Client: The target is a CS domain-containing protein from Euteleostomi. What is the site like?

Consultant: It spans strand residues, acidic loops and a helical stretch, with aromatic side chains among the charges. Every structure and every effect on binding described here comes from a computational prediction rather than a measurement.

Client: The target sequence is: MPKIVRPENCQPAKTVWFDRKKYVTVNFLVQKPTNVQVDIQETKIILSCKDDDDNNIYNEIEFYDRVQKNDSREKVYDRTINVLIRKIKENVAWPRLNKGTDKPAWLSVDFDNWRDWEHEEEDGQAEFEQYMDMLSEMKQKGEPPSMDDLEFDSD

The starting design, a 64-residue minibinder with three helices, is: SLMKYLPAAMLYLEAVKGDRKKFDKLIEKIQNAVVDYLDKNPEELGKGRNLARRFFKDARKLLQ

The binder's L45, in helix 3, rests against the target's P95. True or false: L45G strengthens binding.

Consultant: False; predicted binding gets far weaker, and the binder has no reliable placement. Glycine probably costs both the nonpolar contact and some helix stability.

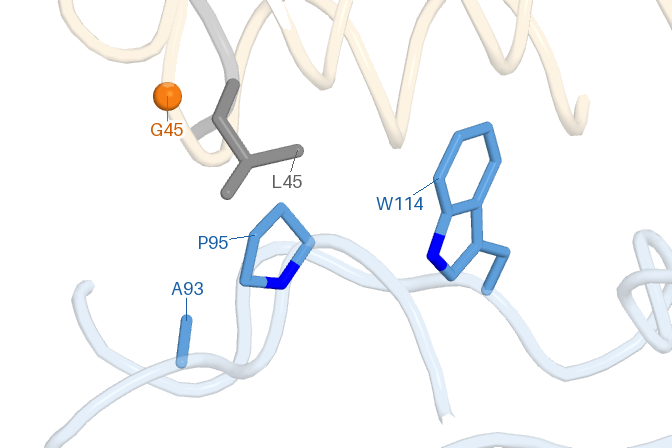
L45G near target A93, P95 and W114, with the old side chain gray, the new residue orange and target residues blue. Each close-up shows one of several predicted models, with close polar atoms joined by dashes; a bond that most other predictions lack is treated as absent in the text.

Client: Q31, in binder helix 2, touches target F111. Does Q31M weaken binding?

Consultant: Yes, it is predicted to. Methionine still meets F111, while binder K4 loses its salt bridge to target D153. The local contacts offer no clear explanation.

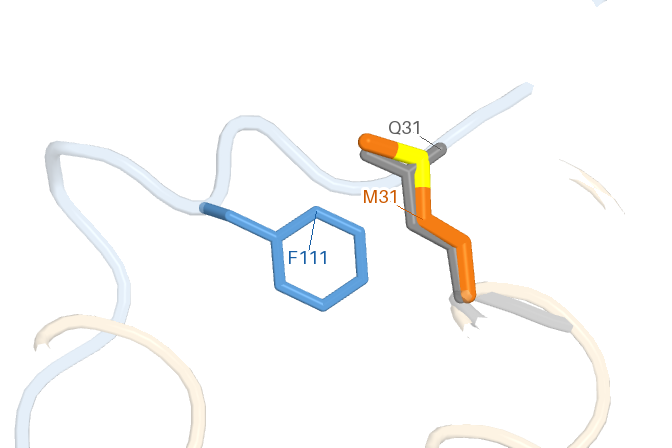
Q31M beside target F111.

Client: In binder helix 3, R53 lies against target F111, D112 and R115 and hydrogen-bonds to the backbones of W114 and D123. Does R53Y weaken or strengthen binding?

Consultant: It weakens predicted binding greatly, leaving no trustworthy bound structure. A rigid ring probably cannot reproduce arginine's long-reaching hydrogen bonds.

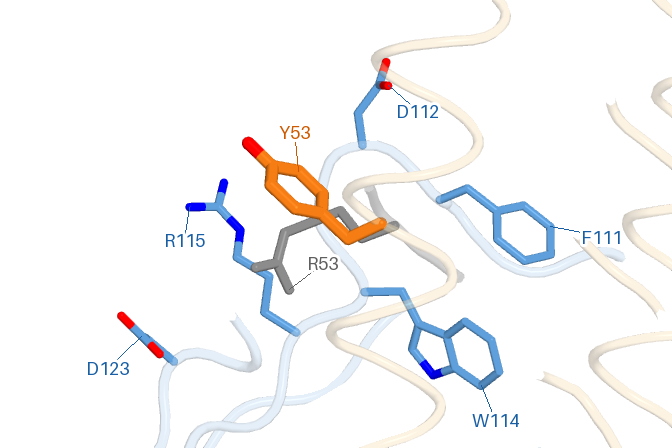
R53Y among target F111, D112, W114, R115 and D123.

Client: V35, in binder helix 2, nestles against target V109, F111 and W114. Is the V35T variant predicted to strengthen or weaken binding?

Consultant: Predicted to weaken it sharply, with the docking uncertain. Threonine is about valine's size, so the likely problem is a hydroxyl in a hydrophobic patch.

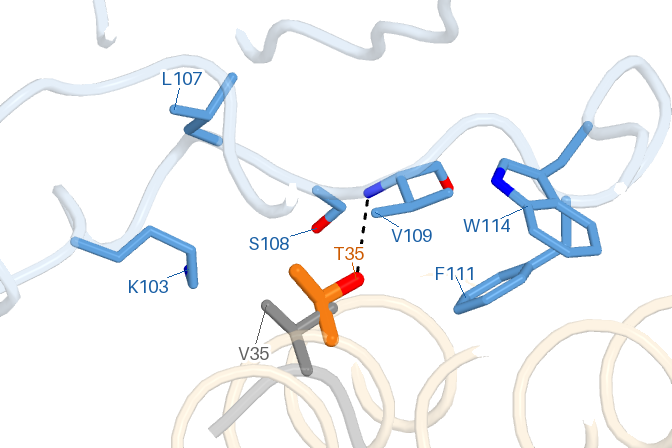
V35T with target V109, F111 and W114.

Client: Back to binder L45, against target P95. True or false: L45Y strengthens binding.

Consultant: False; modelled binding gets weaker, though less so than with glycine. Tyrosine keeps P95 and hydrogen-bonds to the target's W94 backbone. Elsewhere, binder V34 gains target W114 and binder A9 loses target L150. Leucine's intermediate size may simply fit better than either replacement.

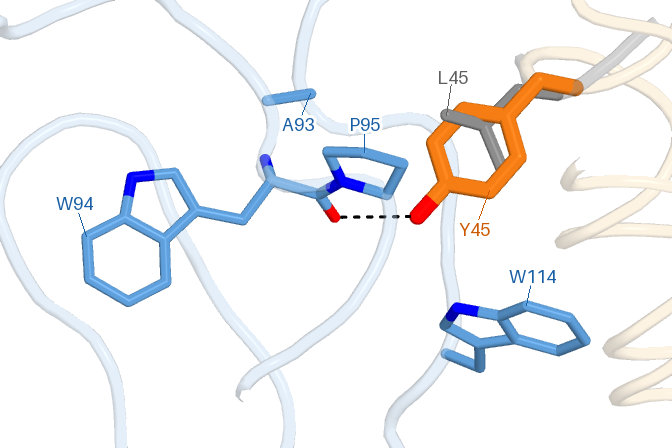
L45Y near target A93, W94, P95 and W114.

Client: Binder R53 hydrogen-bonds to the target backbone at W114 and D123. Does R53H weaken binding?

Consultant: Yes, severely in the prediction, which finds no dependable arrangement. Histidine is shorter and mostly neutral, so it probably cannot span those partners.

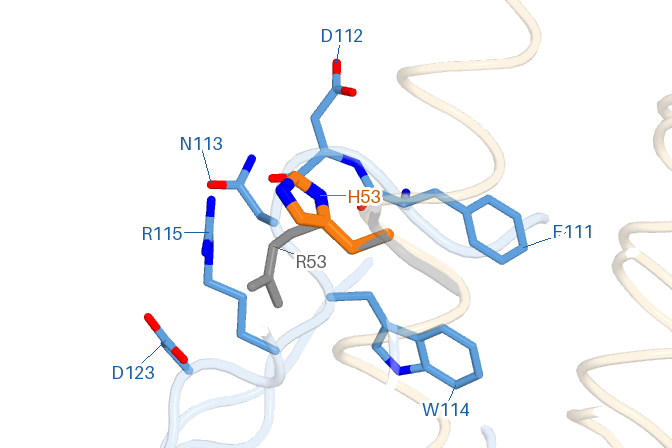
R53H among target F111, D112, W114, R115 and D123.

Client: Next door, binder R54 forms a salt bridge and backbone hydrogen bond with target D123, hydrogen-bonds to Q125, and touches G124 and F128. Does R54K weaken or strengthen binding?

Consultant: It strengthens predicted binding greatly, and this variant becomes the current lead. Lysine keeps G124 and F128 but drops the polar links, so the contacts do not explain the gain. Perhaps a slimmer cation is easier to accommodate.

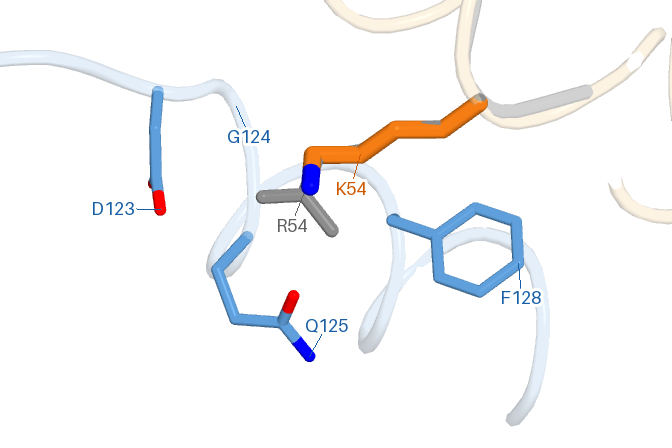
R54K beside target D123, G124, Q125 and F128.

Client: In the current lead, helix 3's N50 hydrogen-bonds to the target backbone at D116 and E122 and sits against D123 and G124. Is the N50H variant predicted to strengthen or weaken binding?

Consultant: Predicted to weaken it drastically, with no convincing complex. The ring may be too bulky so close to the target's backbone.

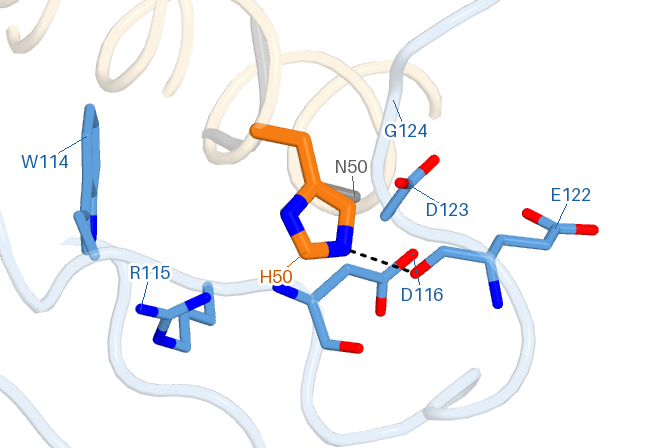
N50H near target D116, E122, D123 and G124.

Client: The adjacent binder residue, L51, leans on target E127 and F128. True or false: L51I strengthens binding.

Consultant: False; computed binding gets much weaker. Isoleucine touches target G124 and E127 but misses F128, and binder R49 loses its hydrogen bond to the target's R115 backbone. Branching nearer the main chain probably spoils the fit against the aromatic ring.

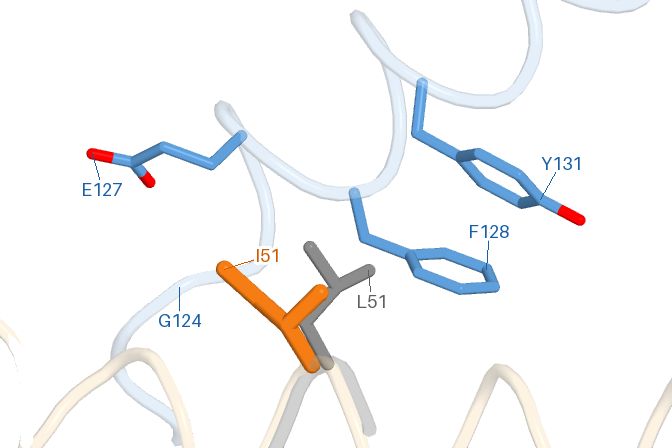
L51I with target G124, E127, F128 and Y131.

Client: Return to binder N50, with its backbone partners D116 and E122 on the target. Does N50D weaken binding?

Consultant: No, it is predicted to strengthen it, and N50D joins R54K in the current lead. Aspartate keeps the D116 hydrogen bond despite their like charges, though it loses the one to E122. Binder K47 switches its salt bridge from target E127 to D116, and binder A33 gains target F152. Keeping asparagine's compact shape probably preserves the fit, while K47 may offset the repulsion.

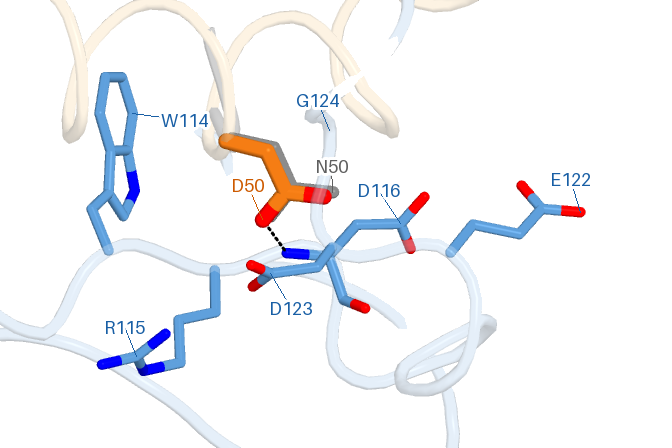
N50D near target D116, E122, D123 and G124.

Client: Y5, in binder helix 1, contacts target L150, E151 and F152, with a hydrogen bond to the L150 backbone. Does Y5F weaken or strengthen binding?

Consultant: Neither; predicted binding is steady, and the mutation is not kept. Phenylalanine settles against target D149 and L150, suggesting that the hydroxyl is dispensable.

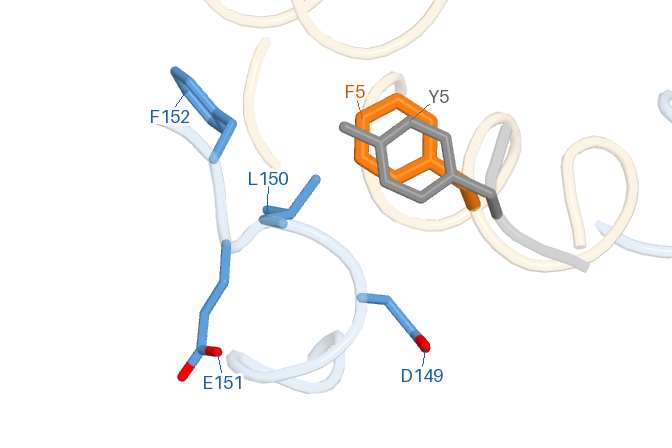
Y5F beside target D149, L150, E151 and F152.

Client: Binder L51 still touches target E127 and F128. Is the L51H variant predicted to strengthen or weaken binding?

Consultant: Predicted to weaken it. Histidine retains only E127, and contacts shift along binder helix 1. Both replacements here lose F128, which suggests that leucine's reach to that ring matters.

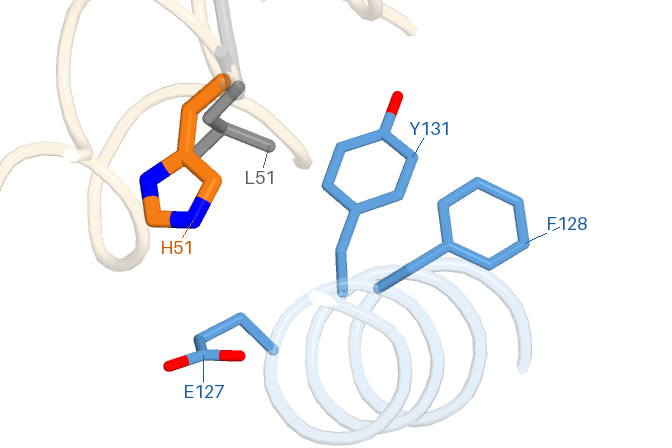
L51H with target E127, F128 and Y131.

Client: R49, in binder helix 3, makes salt bridges to target D19 and D116 and lies along W114 and R115. True or false: R49Y strengthens binding.

Consultant: False; binding is expected to get far weaker, and the binder's position becomes uncertain. The likely cause is that neutral tyrosine cannot replace those salt bridges.

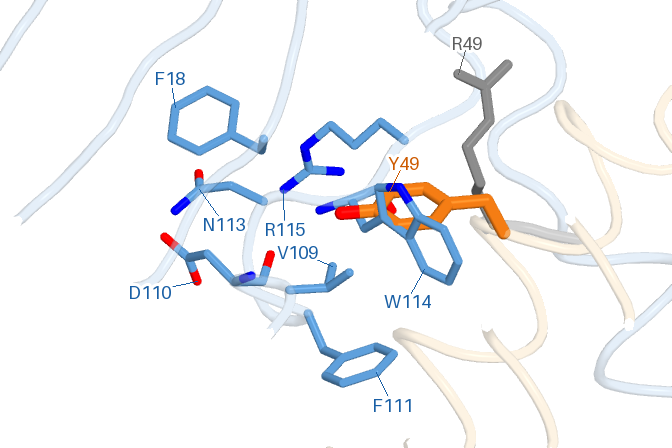
R49Y near target F111, W114 and R115.

Client: L38, in binder helix 2, contacts target W114. Does L38F weaken binding?

Consultant: Yes, by a large predicted margin. Phenylalanine still touches W114, but binder V35 loses that tryptophan while binder L45 gains it. The larger ring may disrupt a closely fitted hydrophobic cluster.

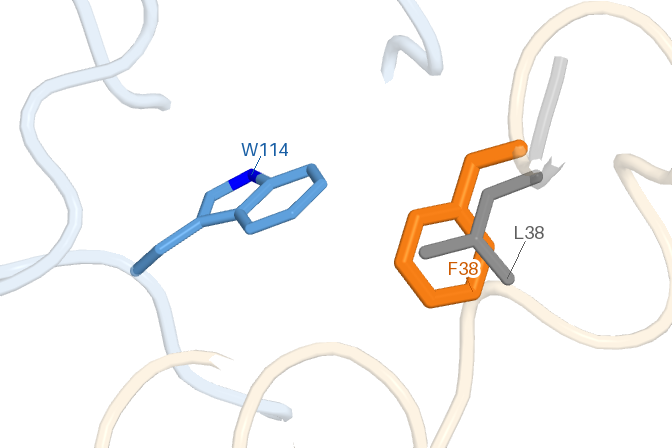
L38F beside target W114.

Client: E14, in binder helix 1, forms a salt bridge with target K139. Does E14K weaken or strengthen binding?

Consultant: Neither; modelled binding holds steady, and the current lead keeps E14. Lysine puts a like charge near K139, while binder P7 and A8 gain target M138 and binder V16 gains target M147. Either the bridge contributes little or the new packing compensates.

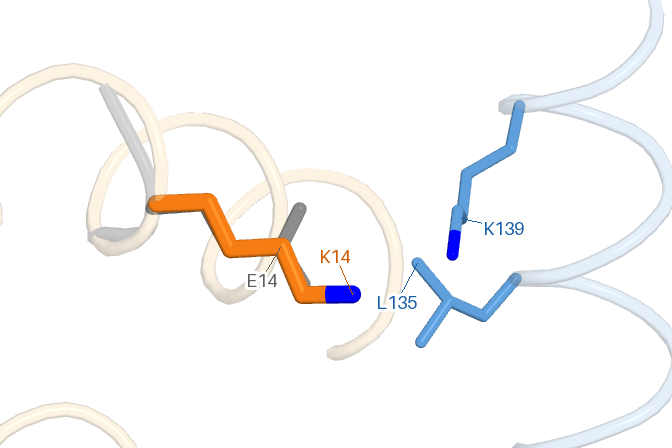
E14K near target L135 and K139.

Client: K47, in binder helix 3, pairs with target D116, touches E122 and E127, and hydrogen-bonds to the H119 backbone. Is the K47Y variant predicted to strengthen or weaken binding?

Consultant: Neither; predicted binding stays about the same, so K47 remains. Tyrosine touches only E127. The lysine's polar links therefore look optional, which cautions against crediting its salt bridge for the N50D gain.

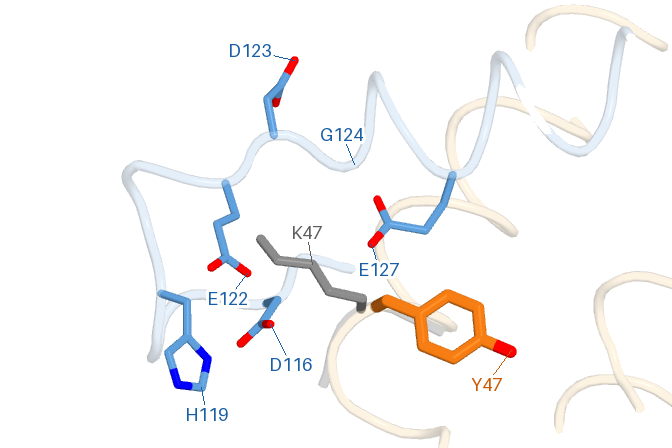
K47Y among target D116, H119, E122 and E127.

Client: Binder R53 now has a salt bridge to target D123, alongside its W114 backbone hydrogen bond and contacts with F111, D112 and R115. True or false: R53K strengthens binding.

Consultant: False; predicted binding gets far weaker, with no well-defined bound state. Charge alone seems insufficient. Taken with tyrosine and histidine, this points to a need for arginine's reach and its flat, hydrogen-bonding guanidinium group.

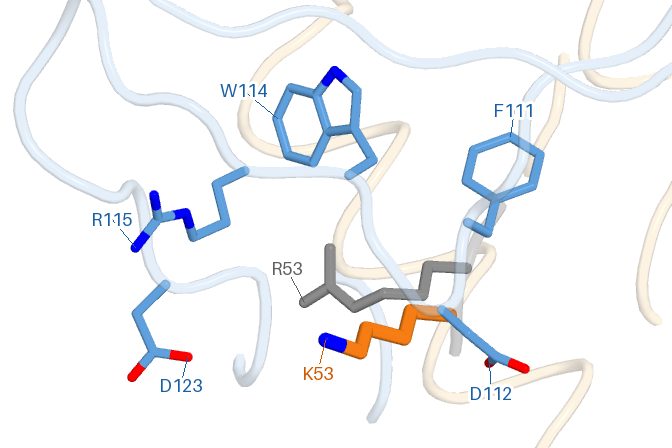
R53K among target F111, D112, W114, R115 and D123.

Client: Binder R49 pairs with target D19 and D116. Does R49Q weaken binding?

Consultant: Yes, the computed loss is large, and the binder cannot be placed reliably. Glutamine can hydrogen-bond, but like tyrosine it lacks the positive charge that these aspartates probably require.

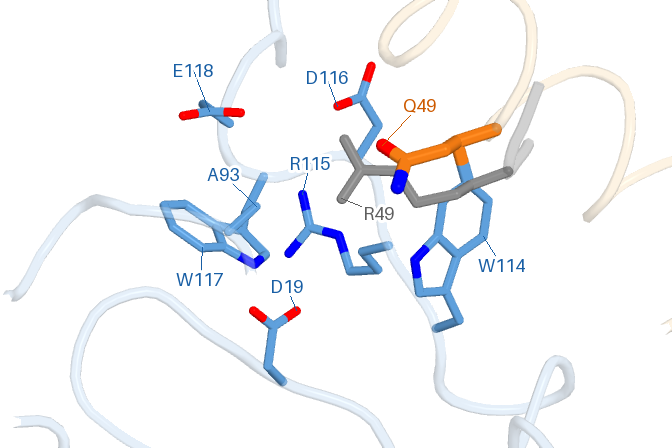
R49Q near target D19, W114, R115 and D116.

Client: Which design comes out best overall?

Consultant: The variant carrying N50D and R54K. It is predicted to bind far better than the starting design, with a confidently modelled interface in which binder K54 also forms a salt bridge to target D123.

Its sequence is: SLMKYLPAAMLYLEAVKGDRKKFDKLIEKIQNAVVDYLDKNPEELGKGRDLARKFFKDARKLLQ

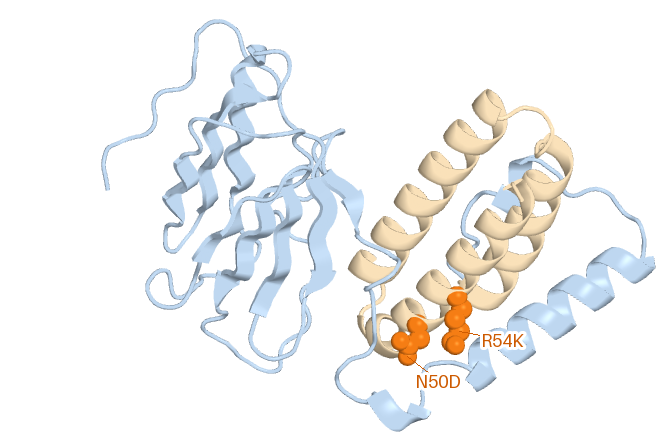
The whole final complex, with the target pale blue, the binder pale orange and the side chains from N50D and R54K as orange spheres.

Client: What does this target want from a binder?

Consultant: The predictions favor closely fitted aliphatic side chains on its nonpolar patches: binder V35 and L38 around target W114, binder L45 on target P95, and binder L51 against target F128. Facing the acidic residues, they favor arginine at binder positions 49 and 53, compact aspartate at 50, and lysine over arginine at 54. Glutamine is preferred to methionine at 31, while positions 5, 14 and 47 tolerate the replacements tried.

They argue against a polar group at 35, aromatic rings at 38, 45, 50 or 51, glycine at 45, and replacing R49 or R53. Even conservative swaps need judging by position: isoleucine for leucine at 51 and lysine for arginine at 53 sharply weaken predicted binding, yet that same lysine swap at 54 greatly strengthens it.